# Substitutions in a nanobody directed at a HicA family toxin

The target was a bacterial addiction module toxin of the HicA family.

Target sequence: MKSISGKDLCRILEKKGWLLKKIHGSHHVYMKSGRTERISVPVHGNKDLKAGMLKAIMKIAEIEESEL

Starting nanobody, numbered sequentially along the chain: EVQLLESGGGLVQAGDSLRLSCAASGRTSRIAIMGWFRQAPGKEREFVAAISVISEYTYYADSVKGRFTISRDNAKNTVYLQMNSLKPEDTAIYYCAAIRANYIGNTRVPSSYDYWGQGTQVTVSS

Backbone model:
């Protein structure tokens, strides 16, 4: 599975209609109209996200590997 | 405390291009969104474009899509608005604006923006 940074995941979330609602420390918090889930993305420069966290967020946000 | 300073406005002919700049100073590490609004005489301030500072994702008003491009310098304190194919109806005072990271409302609405520049005039003659 392709690995990406928190910054890159934030960009994909925004492209898919998730809106940045706040930044708390290193965590960028996203929500989407009509959804109840909150997505929190840790952003540490260009450091790649841990695979488990990336997979969990992709499932919630309906992101396919081809979109990475 | 954040200060925004616009530059690059002027008088141009229809079809010309113009590049606006917005330099941010002060406590800029807390800025999450930077954007541009404009106000024509007798009209309300309207959204033009915005950029998410970290993700660099961009948002545009329908009236400017394909003609205007918002971008950010790698130095992270300056935002640009490249305006191509200018029309007389683009004539307005252009304002740079920014939203703090602690609460981010609707990026297309002026009331969501915490900091504002003084504005720069863009006049497009036919």
């Amino acid at each position: 599975m392709k690995s990406i940074s928190g910054k890159d995941l934030c960009r994909i979330l925004e492209k898919k209609g998730w809106l940045l609602k706040k930044i708390h420390g290193s965590h960028h918090v996203y929500m989407k109209s009509g959804r109840t889930e909150r997505i929190s993305v840790p952003v540490h420069g260009n450091k790649d996200l841990k695979a488990g966290m990336l997979k969990a967020i992709m499932k919630i946000a309906e992101i396919e590997e081809s979109e990475l | 405390e954040v200060q925004l300073l616009e530059s690059g406005g002027g008088l141009v002919q229809a079809g010309d291009s113009l590049r606006l700049s917005c330099a941010a100073s002060g406590r800029t590490s807390r800025i999450a969104i930077m954007g541009w609004f404009r106000q024509a005489p007798g009209k309300e301030r309207e959204f033009v474009a915005a950029i998410s500072v970290i993700s660099e994702y961009t948002y545009y008003a329908d009236s400017v899509k394909g003609r205007f491009t918002i971008s950010r310098d790698n130095a992270k304190n300056t935002v640009y608005l490249q305006m191509n194919s200018l029309k007389p109806e683009d004539t307005a005072i252009y304002y740079c604006a920014a939203i703090r990271a602690n609460y981010i409302g609707n990026t297309r609405v002026p009331s969501s923006y915490d900091y504002w520049g003084q504005g720069t005039q863009v006049t497009v003659s036919s």

All structures, and all verdicts on whether binding rose, fell or held, came from computation rather than measurement.

## Variant 1

With S52->Q/Y59->P, predicted affinity fell steeply from that of the starting design, which remained the running best. Nanobody residues S52 and Y59, both in CDR2, had donated hydrogen bonds to E14 on a target helix. Glutamine reaches farther than serine, and proline has no donor, so either could have disturbed this arrangement. No reliable pose emerged.

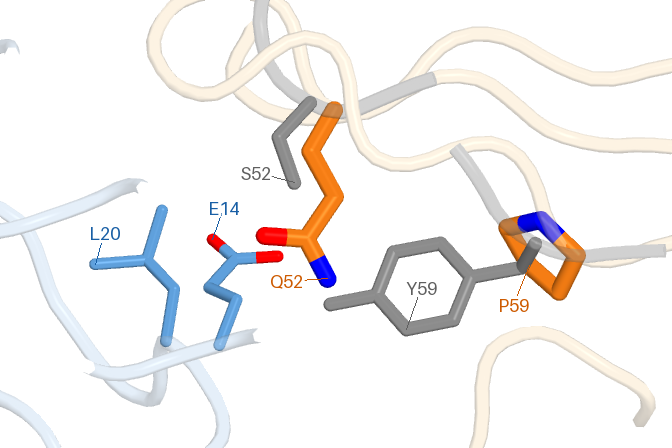
S52->Q/Y59->P beside target E14 and L20, with old side chains gray, new ones orange and target residues blue. The close-ups each come from a single predicted structure, whose polar contacts are dashed; the text goes by what most predictions agree on, which may be fewer bonds.

## Variant 2

Y57->E/A101->D made the modelled interaction much weaker than the running best. Nanobody Y57 had rested against target E14 and K15, while A101 in CDR3 had packed on target I23 and hydrogen-bonded to it, backbone to backbone. The new pose was uncertain, but carboxylates would plausibly be unwelcome beside acidic E14 and nonpolar I23.

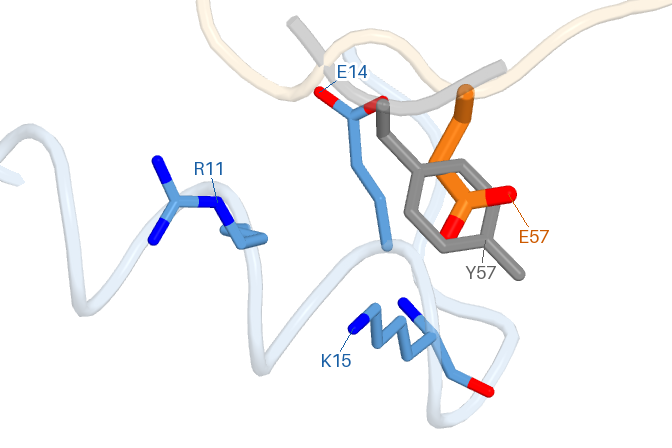
Y57->E with target R11, E14 and K15.

## Variant 3

For I54->T/Y103->T, predicted affinity fell, and the starting design was kept. I54 in CDR2 had packed against H28 on a target strand, whereas Y103 in CDR3 had only grazed target K21. Threonine offers less nonpolar surface than either, although without a dependable pose the cause remained open.

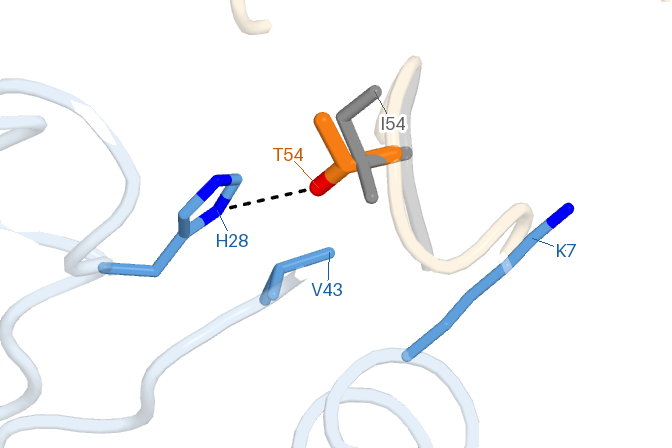
I54->T with target K7, H28 and V43.

## Variant 4

S55->Q/Y103->G lowered predicted affinity sharply relative to the running best. S55 in CDR2 had nestled against target C10 and R11, hydrogen-bonding to E14 and, through a backbone contact, to R11. Glutamine may have been too long for this niche, or glycine may have loosened CDR3. The complex could not be modelled with confidence.

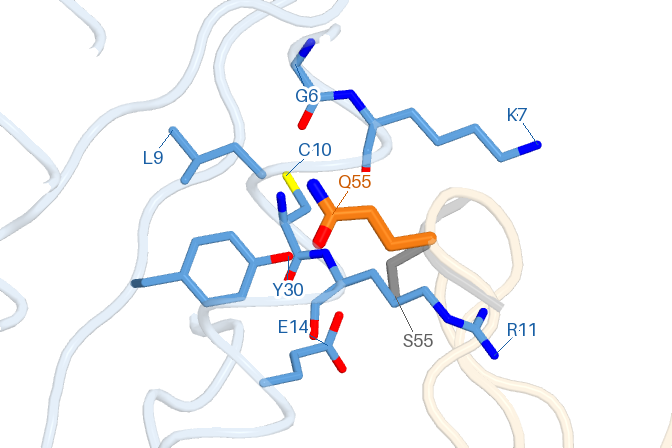
S55->Q laid onto the earlier design's pose, among target residues including C10, R11 and E14.

## Variant 5

After E56->F/N102->E, the modelled interaction became far weaker, leaving the running best unchanged. E56 in CDR2 had shared a backbone hydrogen bond with target R11, and N102 in CDR3 had brushed target K22. Phenylalanine removed a negative charge near a basic part of the helix, a possible cost that the uncertain pose could not confirm.

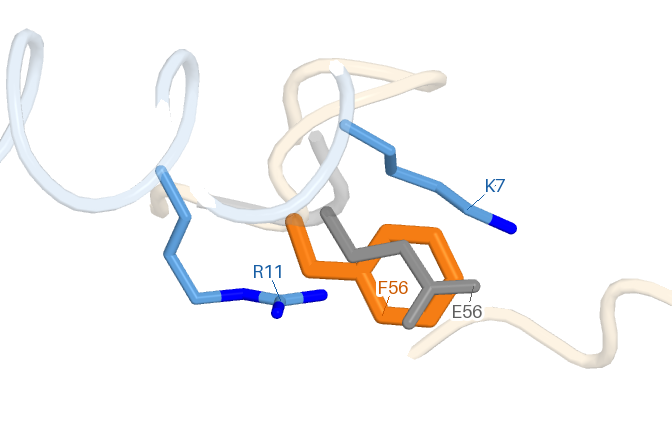
E56->F with target K7 and R11.

## Variant 6

Y57->G/Y103->F brought a large fall in predicted affinity and was discarded. Glycine removed the ring that had covered target E14 and K15, whereas phenylalanine removed only a hydroxyl at the edge of the interface. Position 57 was thus the likelier cause, though no trustworthy pose was obtained.

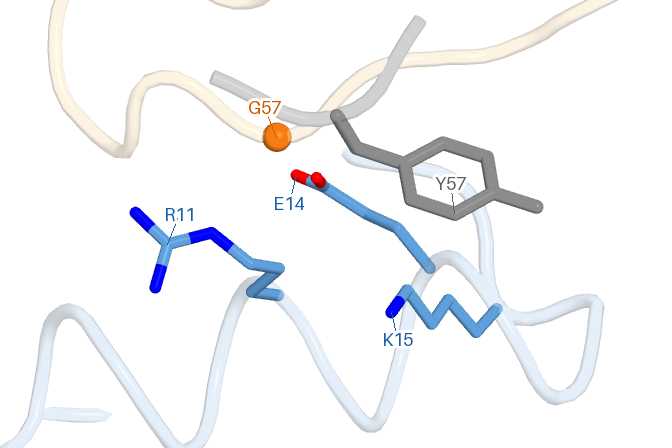
Y57->G with target R11, E14 and K15.

## Variant 7

With S52->F/Y103->R, the modelled interaction was weaker than that of the running best. Phenylalanine could not replace the hydrogen bond from S52 to target E14, and arginine added positive charge near target K21. Either might have mattered, and the nanobody's placement was left unresolved.

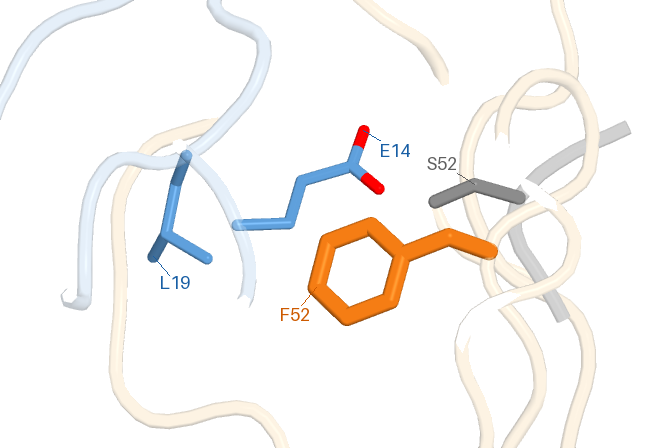
S52->F with target E14 and L19.

## Variant 8

Y59->F/Y103->R caused predicted affinity to fall far below the running best. Phenylalanine kept the ring of Y59 but lacked the hydroxyl that had bonded to target E14. This suggested a role for the hydroxyl, but the pose was unreliable and the arginine near target K21 could also have contributed.

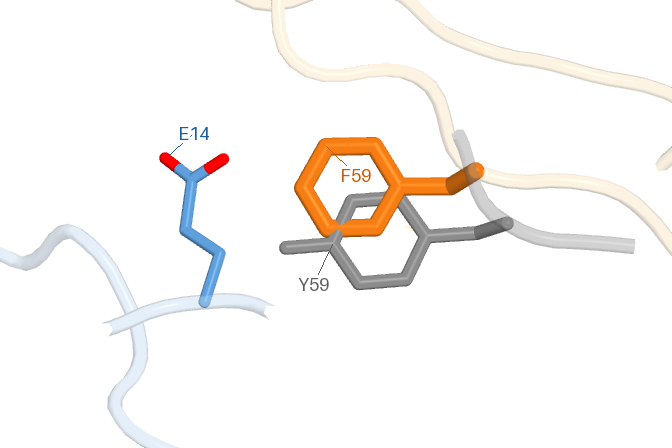
Y59->F with target E14.

## Variant 9

I54->D/A101->Y weakened the modelled interaction, so the starting design still stood. Aspartate replaced nonpolar packing on target H28 with a charge, and tyrosine added bulk where A101 had lain close against target I23. Poorer packing and crowding were both plausible, with no convincing pose to distinguish them.

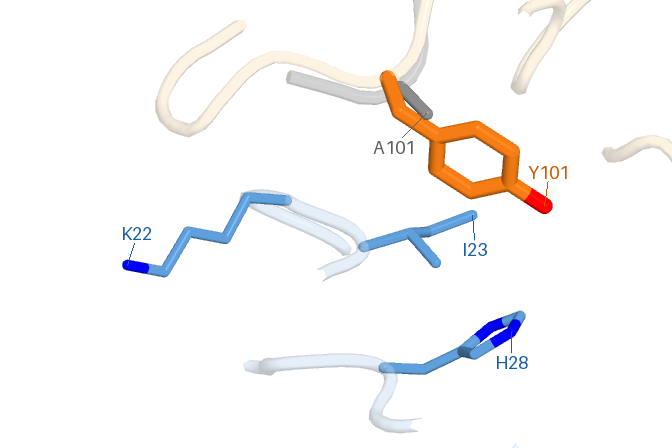
A101->Y laid onto the earlier design's pose, with target K22, I23 and H28.

## Variant 10

For S52->G/I54->Y, predicted affinity fell below the running best. Glycine gave up the side-chain hydrogen bond to target E14, while tyrosine put a larger, aromatic group where isoleucine had met target H28. The uncertain pose did not reveal how the ring would sit.

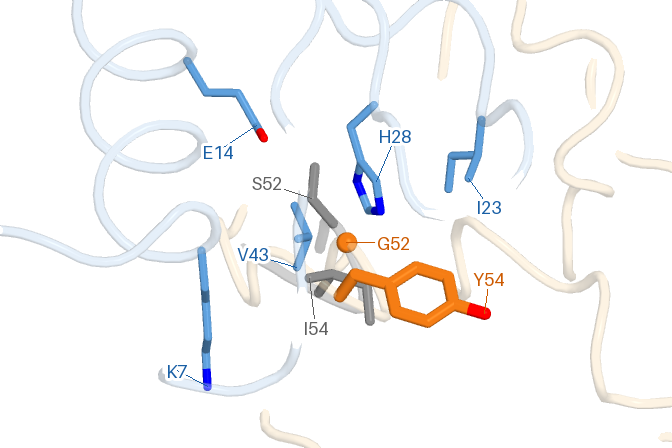
S52->G/I54->Y with target residues including E14, I23 and H28.

## Variant 11

For S52->N/I54->Y, predicted affinity rose greatly, and this variant became the running best. N52 kept the hydrogen bond to target E14, packed against that residue and also bonded to target Y30. Y54 extended its packing from target H28 to I23. Elsewhere, nanobody E56 gained contact with target K7, and I104 in CDR3 with target K22.

Variant 10 also carried Y54, so asparagine in place of glycine accounted for the gap between them. Its amide appeared well suited to linking E14 on the helix with Y30 on a strand. How much Y54 itself added was not established.

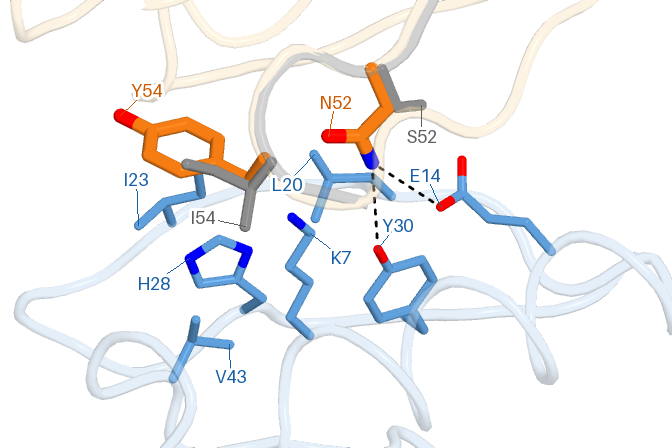
S52->N/I54->Y with target residues including E14, I23, H28 and Y30.

## Variant 12

Y57->F/T58->P, added to variant 11, made the modelled interaction stronger and was carried forward in the new running best. F57 kept the packing on target E14 and K15 and extended it to R11, probably by lying along the aliphatic parts of these charged side chains. Neither threonine nor proline at 58 touched the target consistently, though proline may have stiffened CDR2. Nanobody Y59 gained packing on target L19, while E56 lost its packing on K7. The gain could not be assigned to either substitution alone.

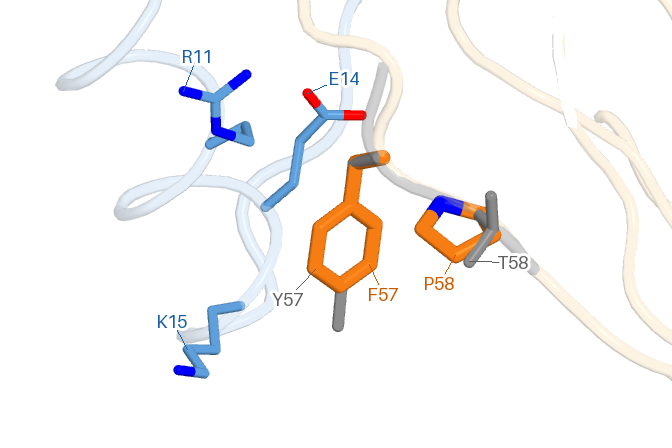
Y57->F/T58->P with target R11, E14 and K15.

## Variant 13

With F57->L/Y59->F, predicted affinity fell steeply from variant 12, which remained the running best. Leucine lacked the flat ring that had spanned target R11, E14 and K15. Phenylalanine at 59 might still have packed on target E14 and L19, but could not hydrogen-bond to E14. No reliable pose was found.

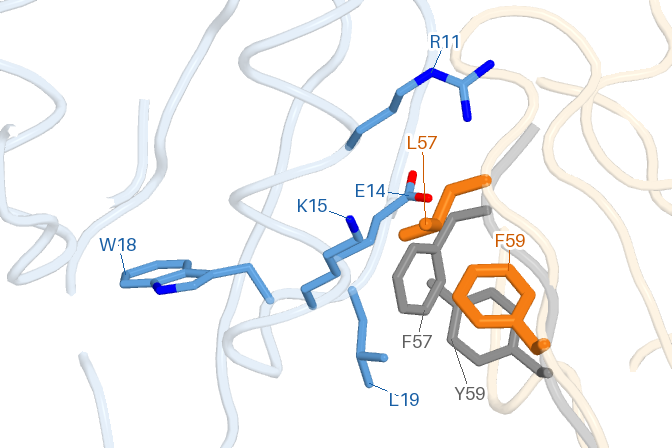
F57->L/Y59->F with target R11, E14, K15, W18 and L19.

## Variant 14

F57->W/Y59->H left the modelled interaction much weaker than the running best. W57 touched the same helix residues as F57, and H59 still hydrogen-bonded to target E14, but the packing of Y59 on target E14 and L19 was gone. The hydrogen bond alone may therefore have been insufficient, although the bulk of tryptophan could also have been responsible.

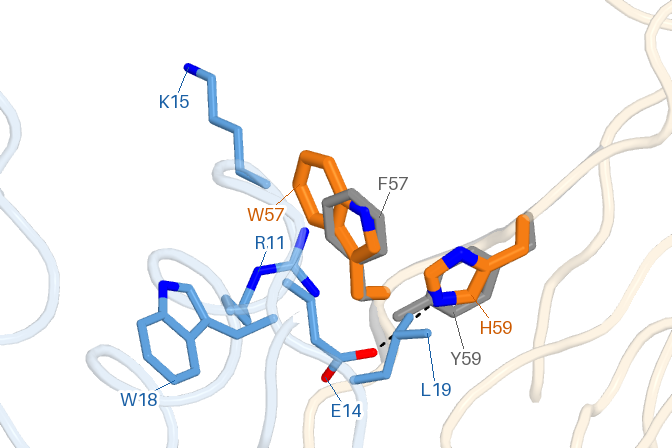
F57->W/Y59->H with target R11, E14, K15, W18 and L19.

## Variant 15

After A101->V/Y103->F, predicted affinity was essentially unchanged, and variant 12 was retained. V101 preserved both the backbone hydrogen bond and the packing with target I23, while F103, like tyrosine, only skimmed target K21. These conservative substitutions seemed to be tolerated without adding anything to the interface.

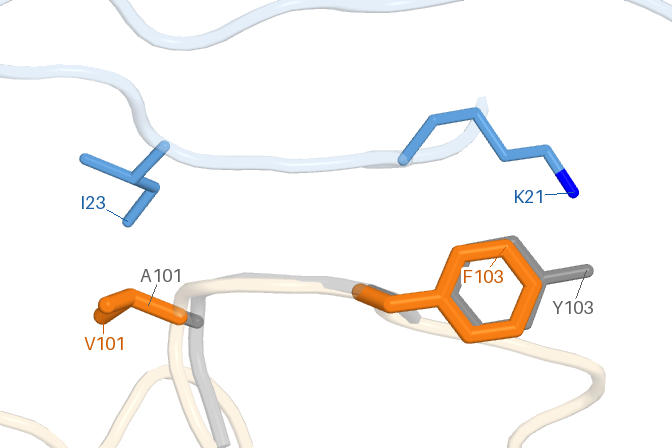
A101->V/Y103->F with target K21 and I23.

## Variant 16

A32->Y/I104->V made the modelled interaction far weaker than the running best. V104 kept isoleucine's packing on target L20 and K21 and its backbone hydrogen bond to K21. In CDR1, A32 had scarcely reached target L20 and I23, but Y32 packed on I23. Nanobody Y54 and A101 both lost contact with I23, whose backbone hydrogen bond shifted from A101 to N102. The new ring may have displaced its neighbours, though the shorter valine could not be excluded as a cause.

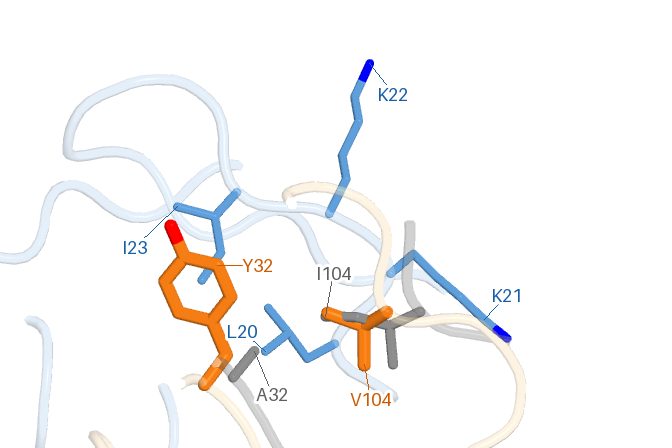
A32->Y/I104->V with target L20, K21, K22 and I23.

## Variant 17

Y54->F/S55->A produced a large fall in predicted affinity relative to the running best. Each substitution removed a hydroxyl. Y54 had packed on target I23 and H28, as phenylalanine might also do, whereas alanine could not reproduce the hydrogen bond from S55 to target E14. That pointed tentatively to position 55, but the pose was too uncertain to tell.

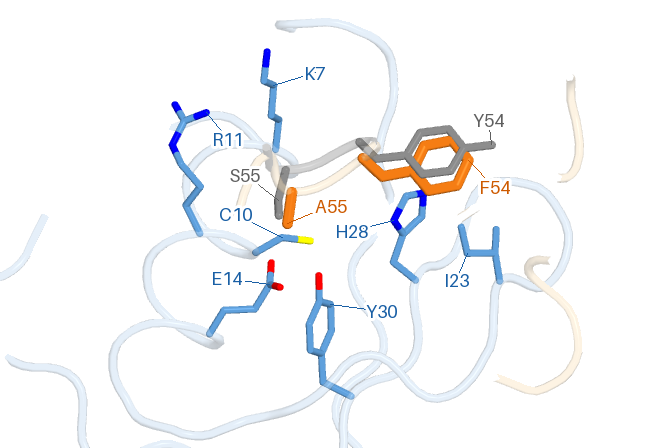
Y54->F/S55->A laid onto the earlier design's pose, with target residues including R11, E14, I23 and H28.

## The final design

Variant 12 was the best overall, carrying S52->N/I54->Y/Y57->F/T58->P. Its predicted affinity was far above that of the starting design, and its interface was modelled with confidence. This final model also showed a salt bridge between nanobody E56 and target K7, although contact between them had varied across models.

Final sequence: EVQLLESGGGLVQAGDSLRLSCAASGRTSRIAIMGWFRQAPGKEREFVAAINVYSEFPYYADSVKGRFTISRDNAKNTVYLQMNSLKPEDTAIYYCAAIRANYIGNTRVPSSYDYWGQGTQVTVSS

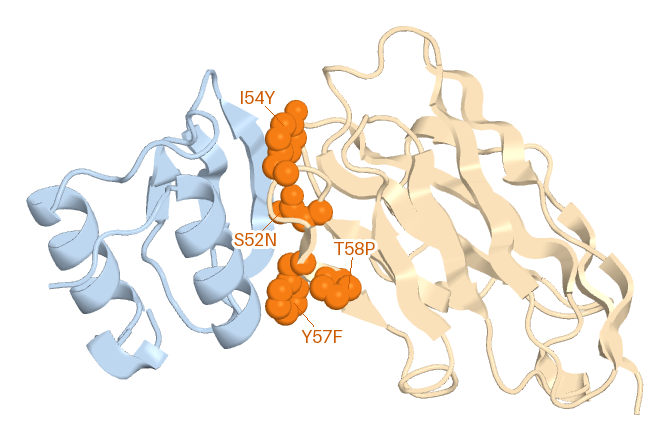
The final complex, with the target pale blue, the nanobody pale orange and side chains differing from the start as orange spheres.

## What the predictions favored

The predictions favored a CDR2 that surrounded target E14 with hydrogen-bond donors: asparagine at 52, which also reached target Y30, a compact serine at 55, and tyrosine at 59, which also packed on target L19. Around these, they favored phenylalanine at 57 across the target helix, tyrosine at 54 against target I23 and H28, and glutamate at 56 near target K7. Proline at 58 accompanied this arrangement without steady target contact.

CDR3 held the target strand through backbone hydrogen bonds, from position 101 to I23 and from 104 to K21. A small nonpolar residue, alanine or valine, suited 101, and the best design kept isoleucine at 104. Peripheral position 103 accepted tyrosine or phenylalanine.

The predictions disfavored variants that removed a donor to E14, put glutamine at 52 or 55, replaced Y59, lost the six-membered aromatic ring at 57, placed aspartate at 54 or 101, or added bulk near I23 from 32 or 101. Because substitutions were always made in pairs, most of these individual preferences remained inferences.